User: The target is a cutinase from a sordariomycete fungus, an enzyme that cuts cutin, the polyester of plant cuticles. The binder is a 67-residue miniprotein. What part of the target does it face?
Target: MLLNSVILLALAHHAFASPIQPRQSFTGDTENGLSGPCKSYTVIFARGTTESGNVGTVAGPPFFQALASRVGNGNLAVQGVDYPADIAGFLAGGDATGSKTMASLVQQAMTQCPSSKVVMSGYSQGGQLVHNAAAQLPASVTANVAAAVIFGDPDNGTAVQGVPAARTDIICHAGDNICQHGDLILLPHLTYGQDAGAAADFVVSVTT
Starting binder: MSVTDEEFEGMTPEERIEALREMLEENPFAVMDKSFSDTLVGRAARELLYSKYPEDEEVVEEELRKQ

Expert: It faces a patch built from target helices and loops. The helices supply hydrophobic residues: I87, A88, F90, L91, I178 and L190. The loops add T49, T50, E51, S52, T57, P84, A85, D86, D183 and I185, so three acids, E51, D86 and D183, sit among the greasy residues. Structures and changes in binding here are all computed; nothing was measured. Each trial changes the incumbent, the best design so far, which at first is the starting binder.

User: Trial 1 is E25→H, in the binder's helix 2. What does it do?

Expert: The predicted effect is negative, and the incumbent stays. Binder E25 sits near target E51, acid facing acid, so removing its charge might look helpful. With H25, though, the model settles on no reliable pose. The contacts don't explain why.

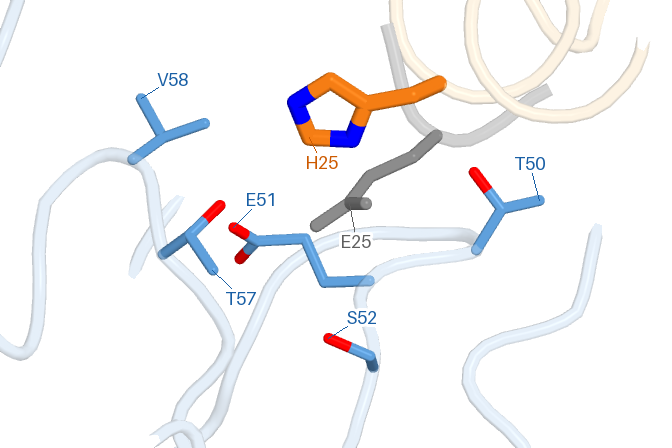
E25→H, old side chain in gray and new one in orange, with target residues T50, E51, S52, T57 and V58 in blue. Here and below, any dashes link polar atoms that lie close in one sampled model; the text follows the consensus of the predictions, so the two can differ.

User: Trial 2 moves one position back, with L24→A. How does that come out?

Expert: Negative again, by prediction, so the incumbent is unchanged. L24 hydrogen-bonds to target T50 through its backbone, which alanine also has. The mutation removes only side-chain bulk, yet the pose is no longer reliable. Perhaps that bulk supports the binder's own fold, but the contacts can't confirm it.

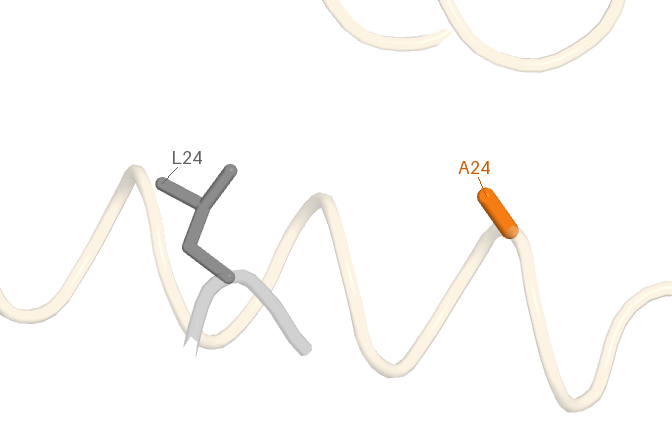
L24→A, with no target residue close enough to be drawn.

User: Trial 3 goes to helix 6: E55→R. Does reversing the charge matter?

Expert: It does, and the predicted effect is negative; the mutation is dropped. E55 lies near target D86, an unfavorable pairing of acids, and arginine would seem the natural remedy. No dependable pose emerges with R55, however, so the expected attraction never shows up. The contacts leave this unexplained.

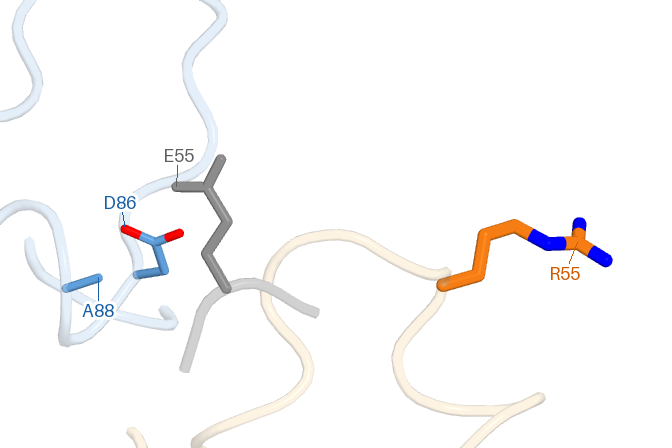
E55→R, with target residues D86 and A88.

User: Trial 4 is R21→E, in helix 2. What happens there?

Expert: The predicted effect is strongly positive, and E21 joins the incumbent. Neither R21 nor E21 has a steady contact with the target, so any benefit must be indirect. Elsewhere, binder F29 now also meets target T49 and I178, and M32 reaches I87. Those gains accompany the mutation, but how a charge swap at 21 would cause them isn't clear.

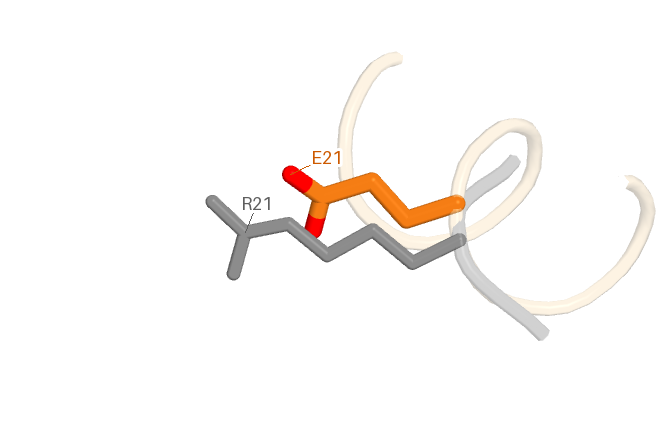
R21→E, with no target residue close enough to be drawn.

User: Trial 5 is D56→L, in helix 6. What is the prediction?

Expert: Strongly negative, so D56 stays. Its side chain hydrogen-bonds to the backbone of target I87 and A88, while the residue also rests against D86 and I87. Leucine is similar in size but can't form hydrogen bonds through its side chain, which probably explains the loss of a trustworthy pose. D56 seems to earn its place despite sitting near another acid, D86.

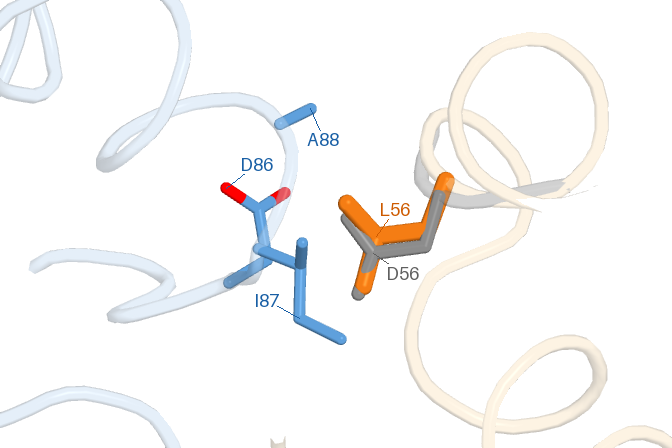
D56→L, with target residues D86, I87 and A88.

User: Trial 6 puts a large aromatic in the loop between helices 2 and 3: N27→W. How does it fare?

Expert: Its predicted effect is strongly negative, and the incumbent keeps N27. Asparagine lies against target I185. Tryptophan offers far more hydrophobic surface, but the model can't place it with confidence. A likely reason is size: the ring system may be too bulky for this spot.

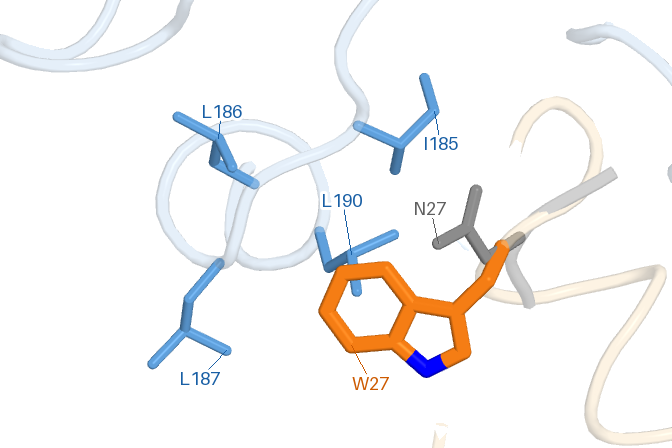
N27→W, with target residues I185, L186, L187 and L190.

User: Trial 7 is subtler: V31→L, in helix 3. Does one extra carbon change much?

Expert: Yes: the predicted effect is strongly negative, and V31 is retained. Valine only grazes target I87, and leucine loses even that. F29 also gives up I178, and M32 gives up I87. Binder E25 gains a hydrogen bond to T57 but again sits near E51, as E55 does near D86. The added bulk may disturb how helix 3 settles.

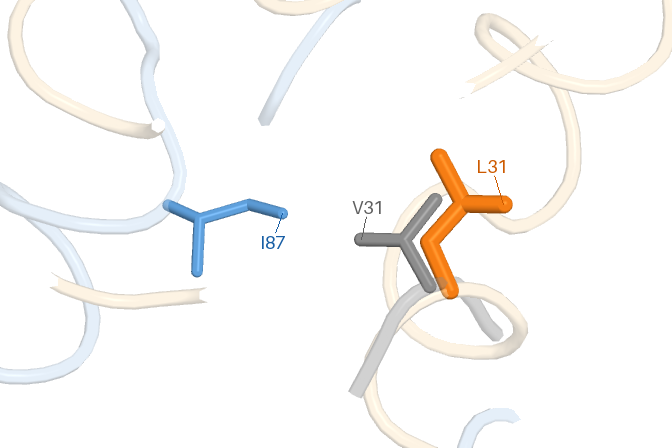
V31→L, with target residue I87.

User: Trial 8 returns to position 56 with D56→Y. Does a side chain with a hydroxyl do the job?

Expert: Not by this prediction, which is strongly negative; D56 remains. Unlike leucine, tyrosine can hydrogen-bond, yet the pose is still unreliable. Taken with D56→L, this suggests that the position needs a side chain both polar and compact enough to reach the backbone of I87 and A88.

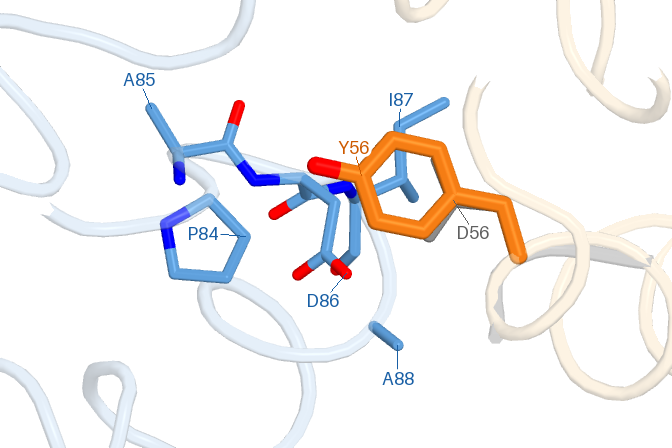
D56→Y, with target residues P84, A85, D86, I87 and A88.

User: Trial 9 revisits the loop with N27→D, nearly the same size as asparagine. What now?

Expert: The effect is again predicted to be strongly negative, and N27 holds. Since size hardly changes, charge is the likelier culprit: aspartate brings a negative charge to a site that already has several acids, and the contact with I185 is no longer reliably modelled. Tryptophan and aspartate may thus fail here for different reasons.

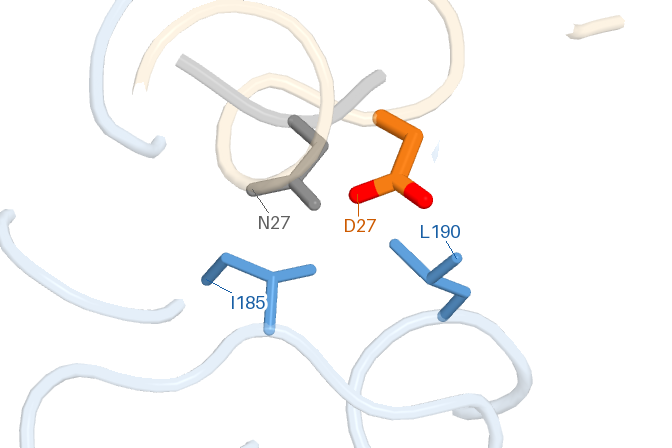
N27→D, with target residues I185 and L190.

User: Trial 10 is E26→R, in helix 2. Which way does it go?

Expert: The predicted effect is positive, though smaller than that of R21→E, and R26 enters the incumbent. E26 rested against target L190; R26 only brushes I185 and L190. Direct contact therefore weakens, so the gain doesn't come from packing. Replacing a negative charge with a positive one near an acid-bearing surface may be what helps.

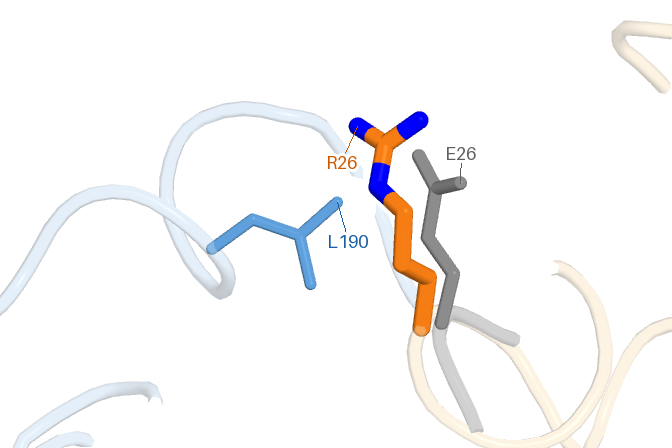
E26→R, with target residue L190.

User: Trial 11 takes that same position to R26→D. What changes?

Expert: The prediction swings strongly negative, and R26 stays. Aspartate makes the same glancing contacts with I185 and L190 as arginine did, so the contacts don't separate the two. Charge does, and the ordering at position 26 fits a preference for positive over negative.

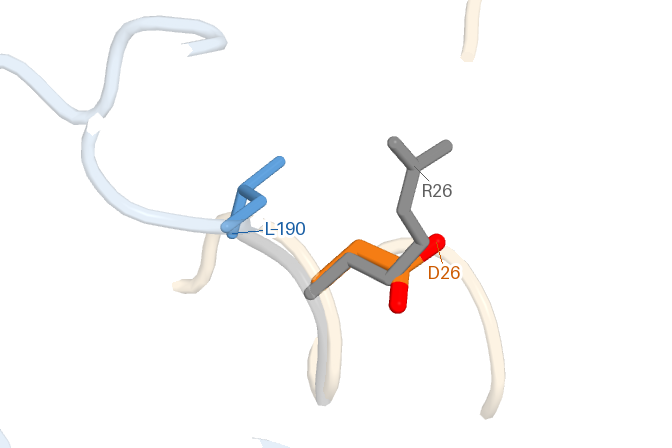
R26→D, with target residue L190.

User: Trial 12 is Y53→L, in the loop before helix 6. Can an aliphatic side chain stand in for the aromatic?

Expert: It appears not: the predicted effect is strongly negative, and the incumbent keeps Y53. Tyrosine lies against target T50 and D86, both polar. Leucine lacks the aromatic ring and the hydroxyl, and the model finds no secure pose for it. Losing either feature could be responsible; this trial can't say which.

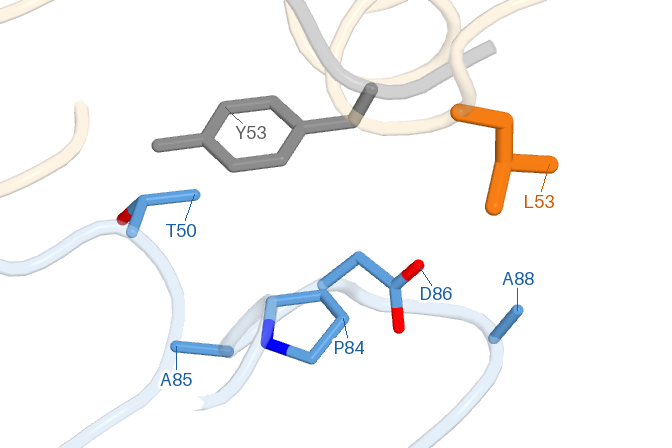
Y53→L, with target residues T50, P84, A85, D86 and A88.

User: Trial 13 adds only a hydroxyl: F29→Y, in helix 3. Is that an improvement?

Expert: No, the predicted effect is strongly negative, and F29 is kept. This is instructive because Y29 retains every contact of F29, with T49, I87, F90, I178, D183 and I185, and even gains a hydrogen bond to T49. The likely cost is placing a polar group among mostly hydrophobic neighbors. An extra hydrogen bond doesn't guarantee better predicted binding.

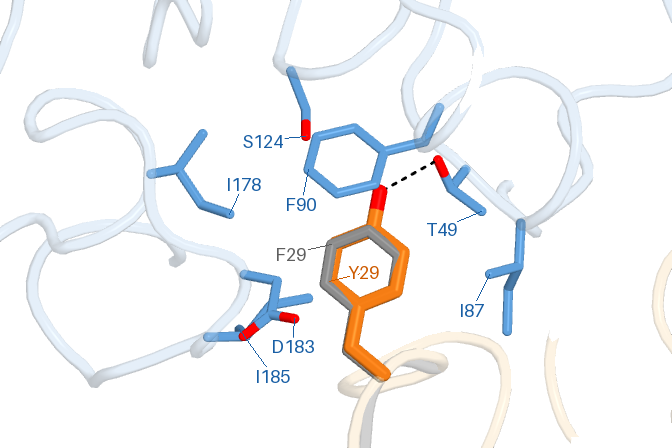
F29→Y, with target residues T49, I87, F90, S124, I178, D183 and I185.

User: Trial 14 is V59→Q, in helix 6. How does a polar side chain do there?

Expert: Poorly, with a strongly negative predicted effect; V59 stays. Valine nestles against target A88 and L91, both hydrophobic. Glutamine is longer and polar, a probable mismatch with those neighbors, and the pose loses its reliability.

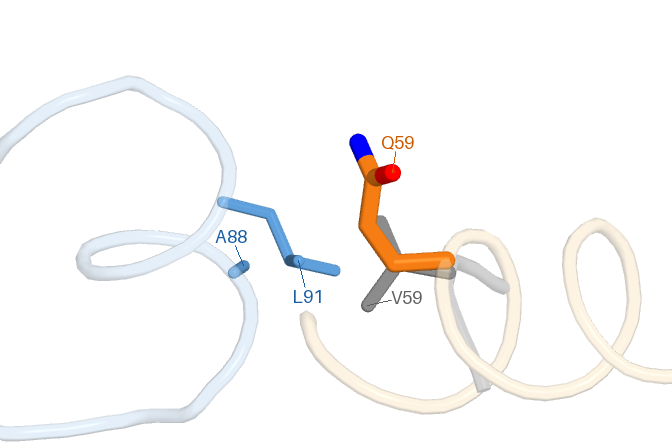
V59→Q, with target residues A88 and L91.

User: Trial 15 replaces a proline at the start of helix 3: P28→M. What is the result?

Expert: Another strongly negative predicted effect, leaving P28 in place. Proline touches target T49, T50 and I87. Methionine is hydrophobic too, so greasiness alone isn't enough; its longer, more flexible side chain may suit the spot less well than compact, rigid proline. No reliable pose survives.

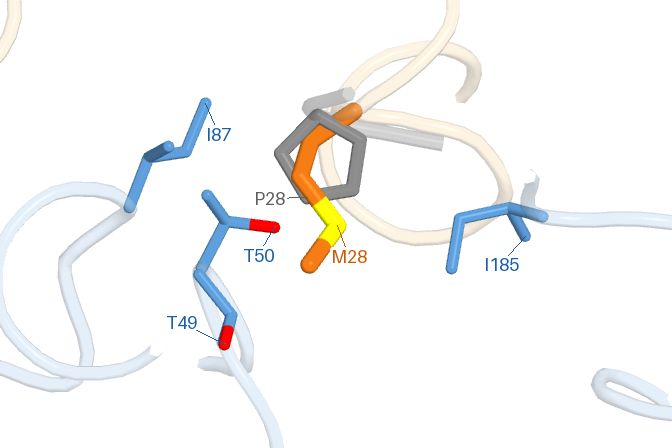
P28→M, with target residues T49, T50, I87 and I185.

User: Trial 16 is E63→R, further along helix 6. What does the model say?

Expert: The predicted effect is strongly positive, and R63 joins the incumbent. E63 had no steady contact with the target, whereas R63 forms a salt bridge with target D183. P28 also gains contact with I185. Pairing opposite charges is the likeliest reason for the gain.

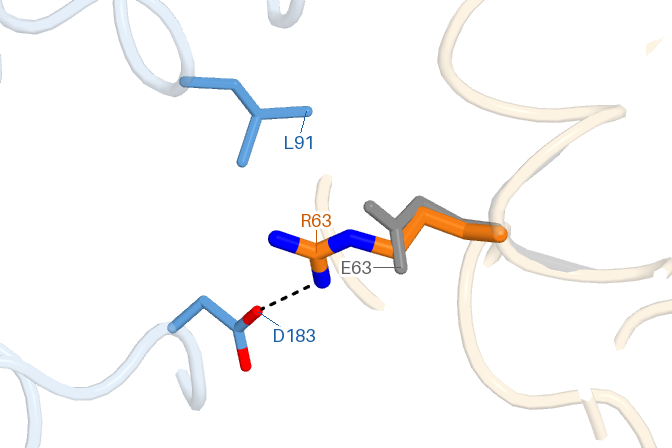
E63→R, with target residues L91 and D183.

User: So which design is best overall, and how does it differ from the start?

Expert: The best is the incumbent after trial 16, the starting binder with R21→E + E26→R + E63→R. Its predicted improvement over the start is large, and its modelled interface is confident.
Final binder: MSVTDEEFEGMTPEERIEALEEMLERNPFAVMDKSFSDTLVGRAARELLYSKYPEDEEVVEERLRKQ

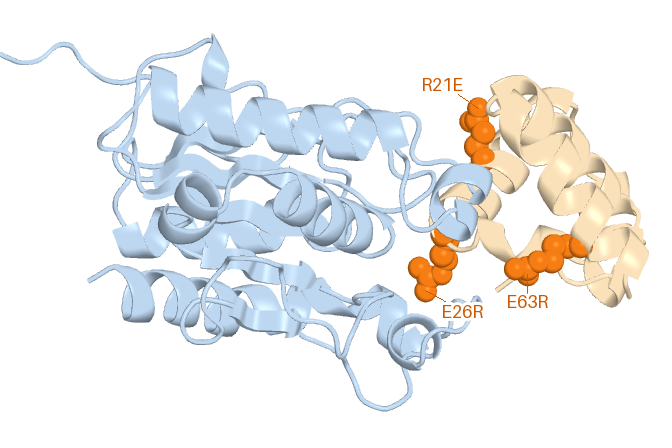
The whole final complex, with the target in pale blue, the binder in pale orange and the mutated side chains as orange spheres.

User: What does this target want from a binder?

Expert: The predictions favor a hydrophobic core centered on target I87. F29 is its broadest contact and should stay a plain phenylalanine, without a hydroxyl. M32, L49 and V60 also touch I87 but weren't varied. P28 should stay compact and rigid, V59 small and greasy, and V31 no larger than valine.

Around that core, polar groups need exact placement. D56 is favored for its hydrogen bonds to the backbone of I87 and A88; neither leucine nor tyrosine replaces it. N27 should stay small and uncharged, and Y53 is preferred over leucine.

Positive charge looks useful where it can answer the target's acids, most clearly at R63 opposite D183, and more tentatively at R26. It isn't a general rule: E55→R near D86 is predicted to hurt, and R21→E to help, without a contact to explain either. What to avoid, then, is extra bulk at tight positions, polar groups against greasy ones, and charge swaps made on proximity alone.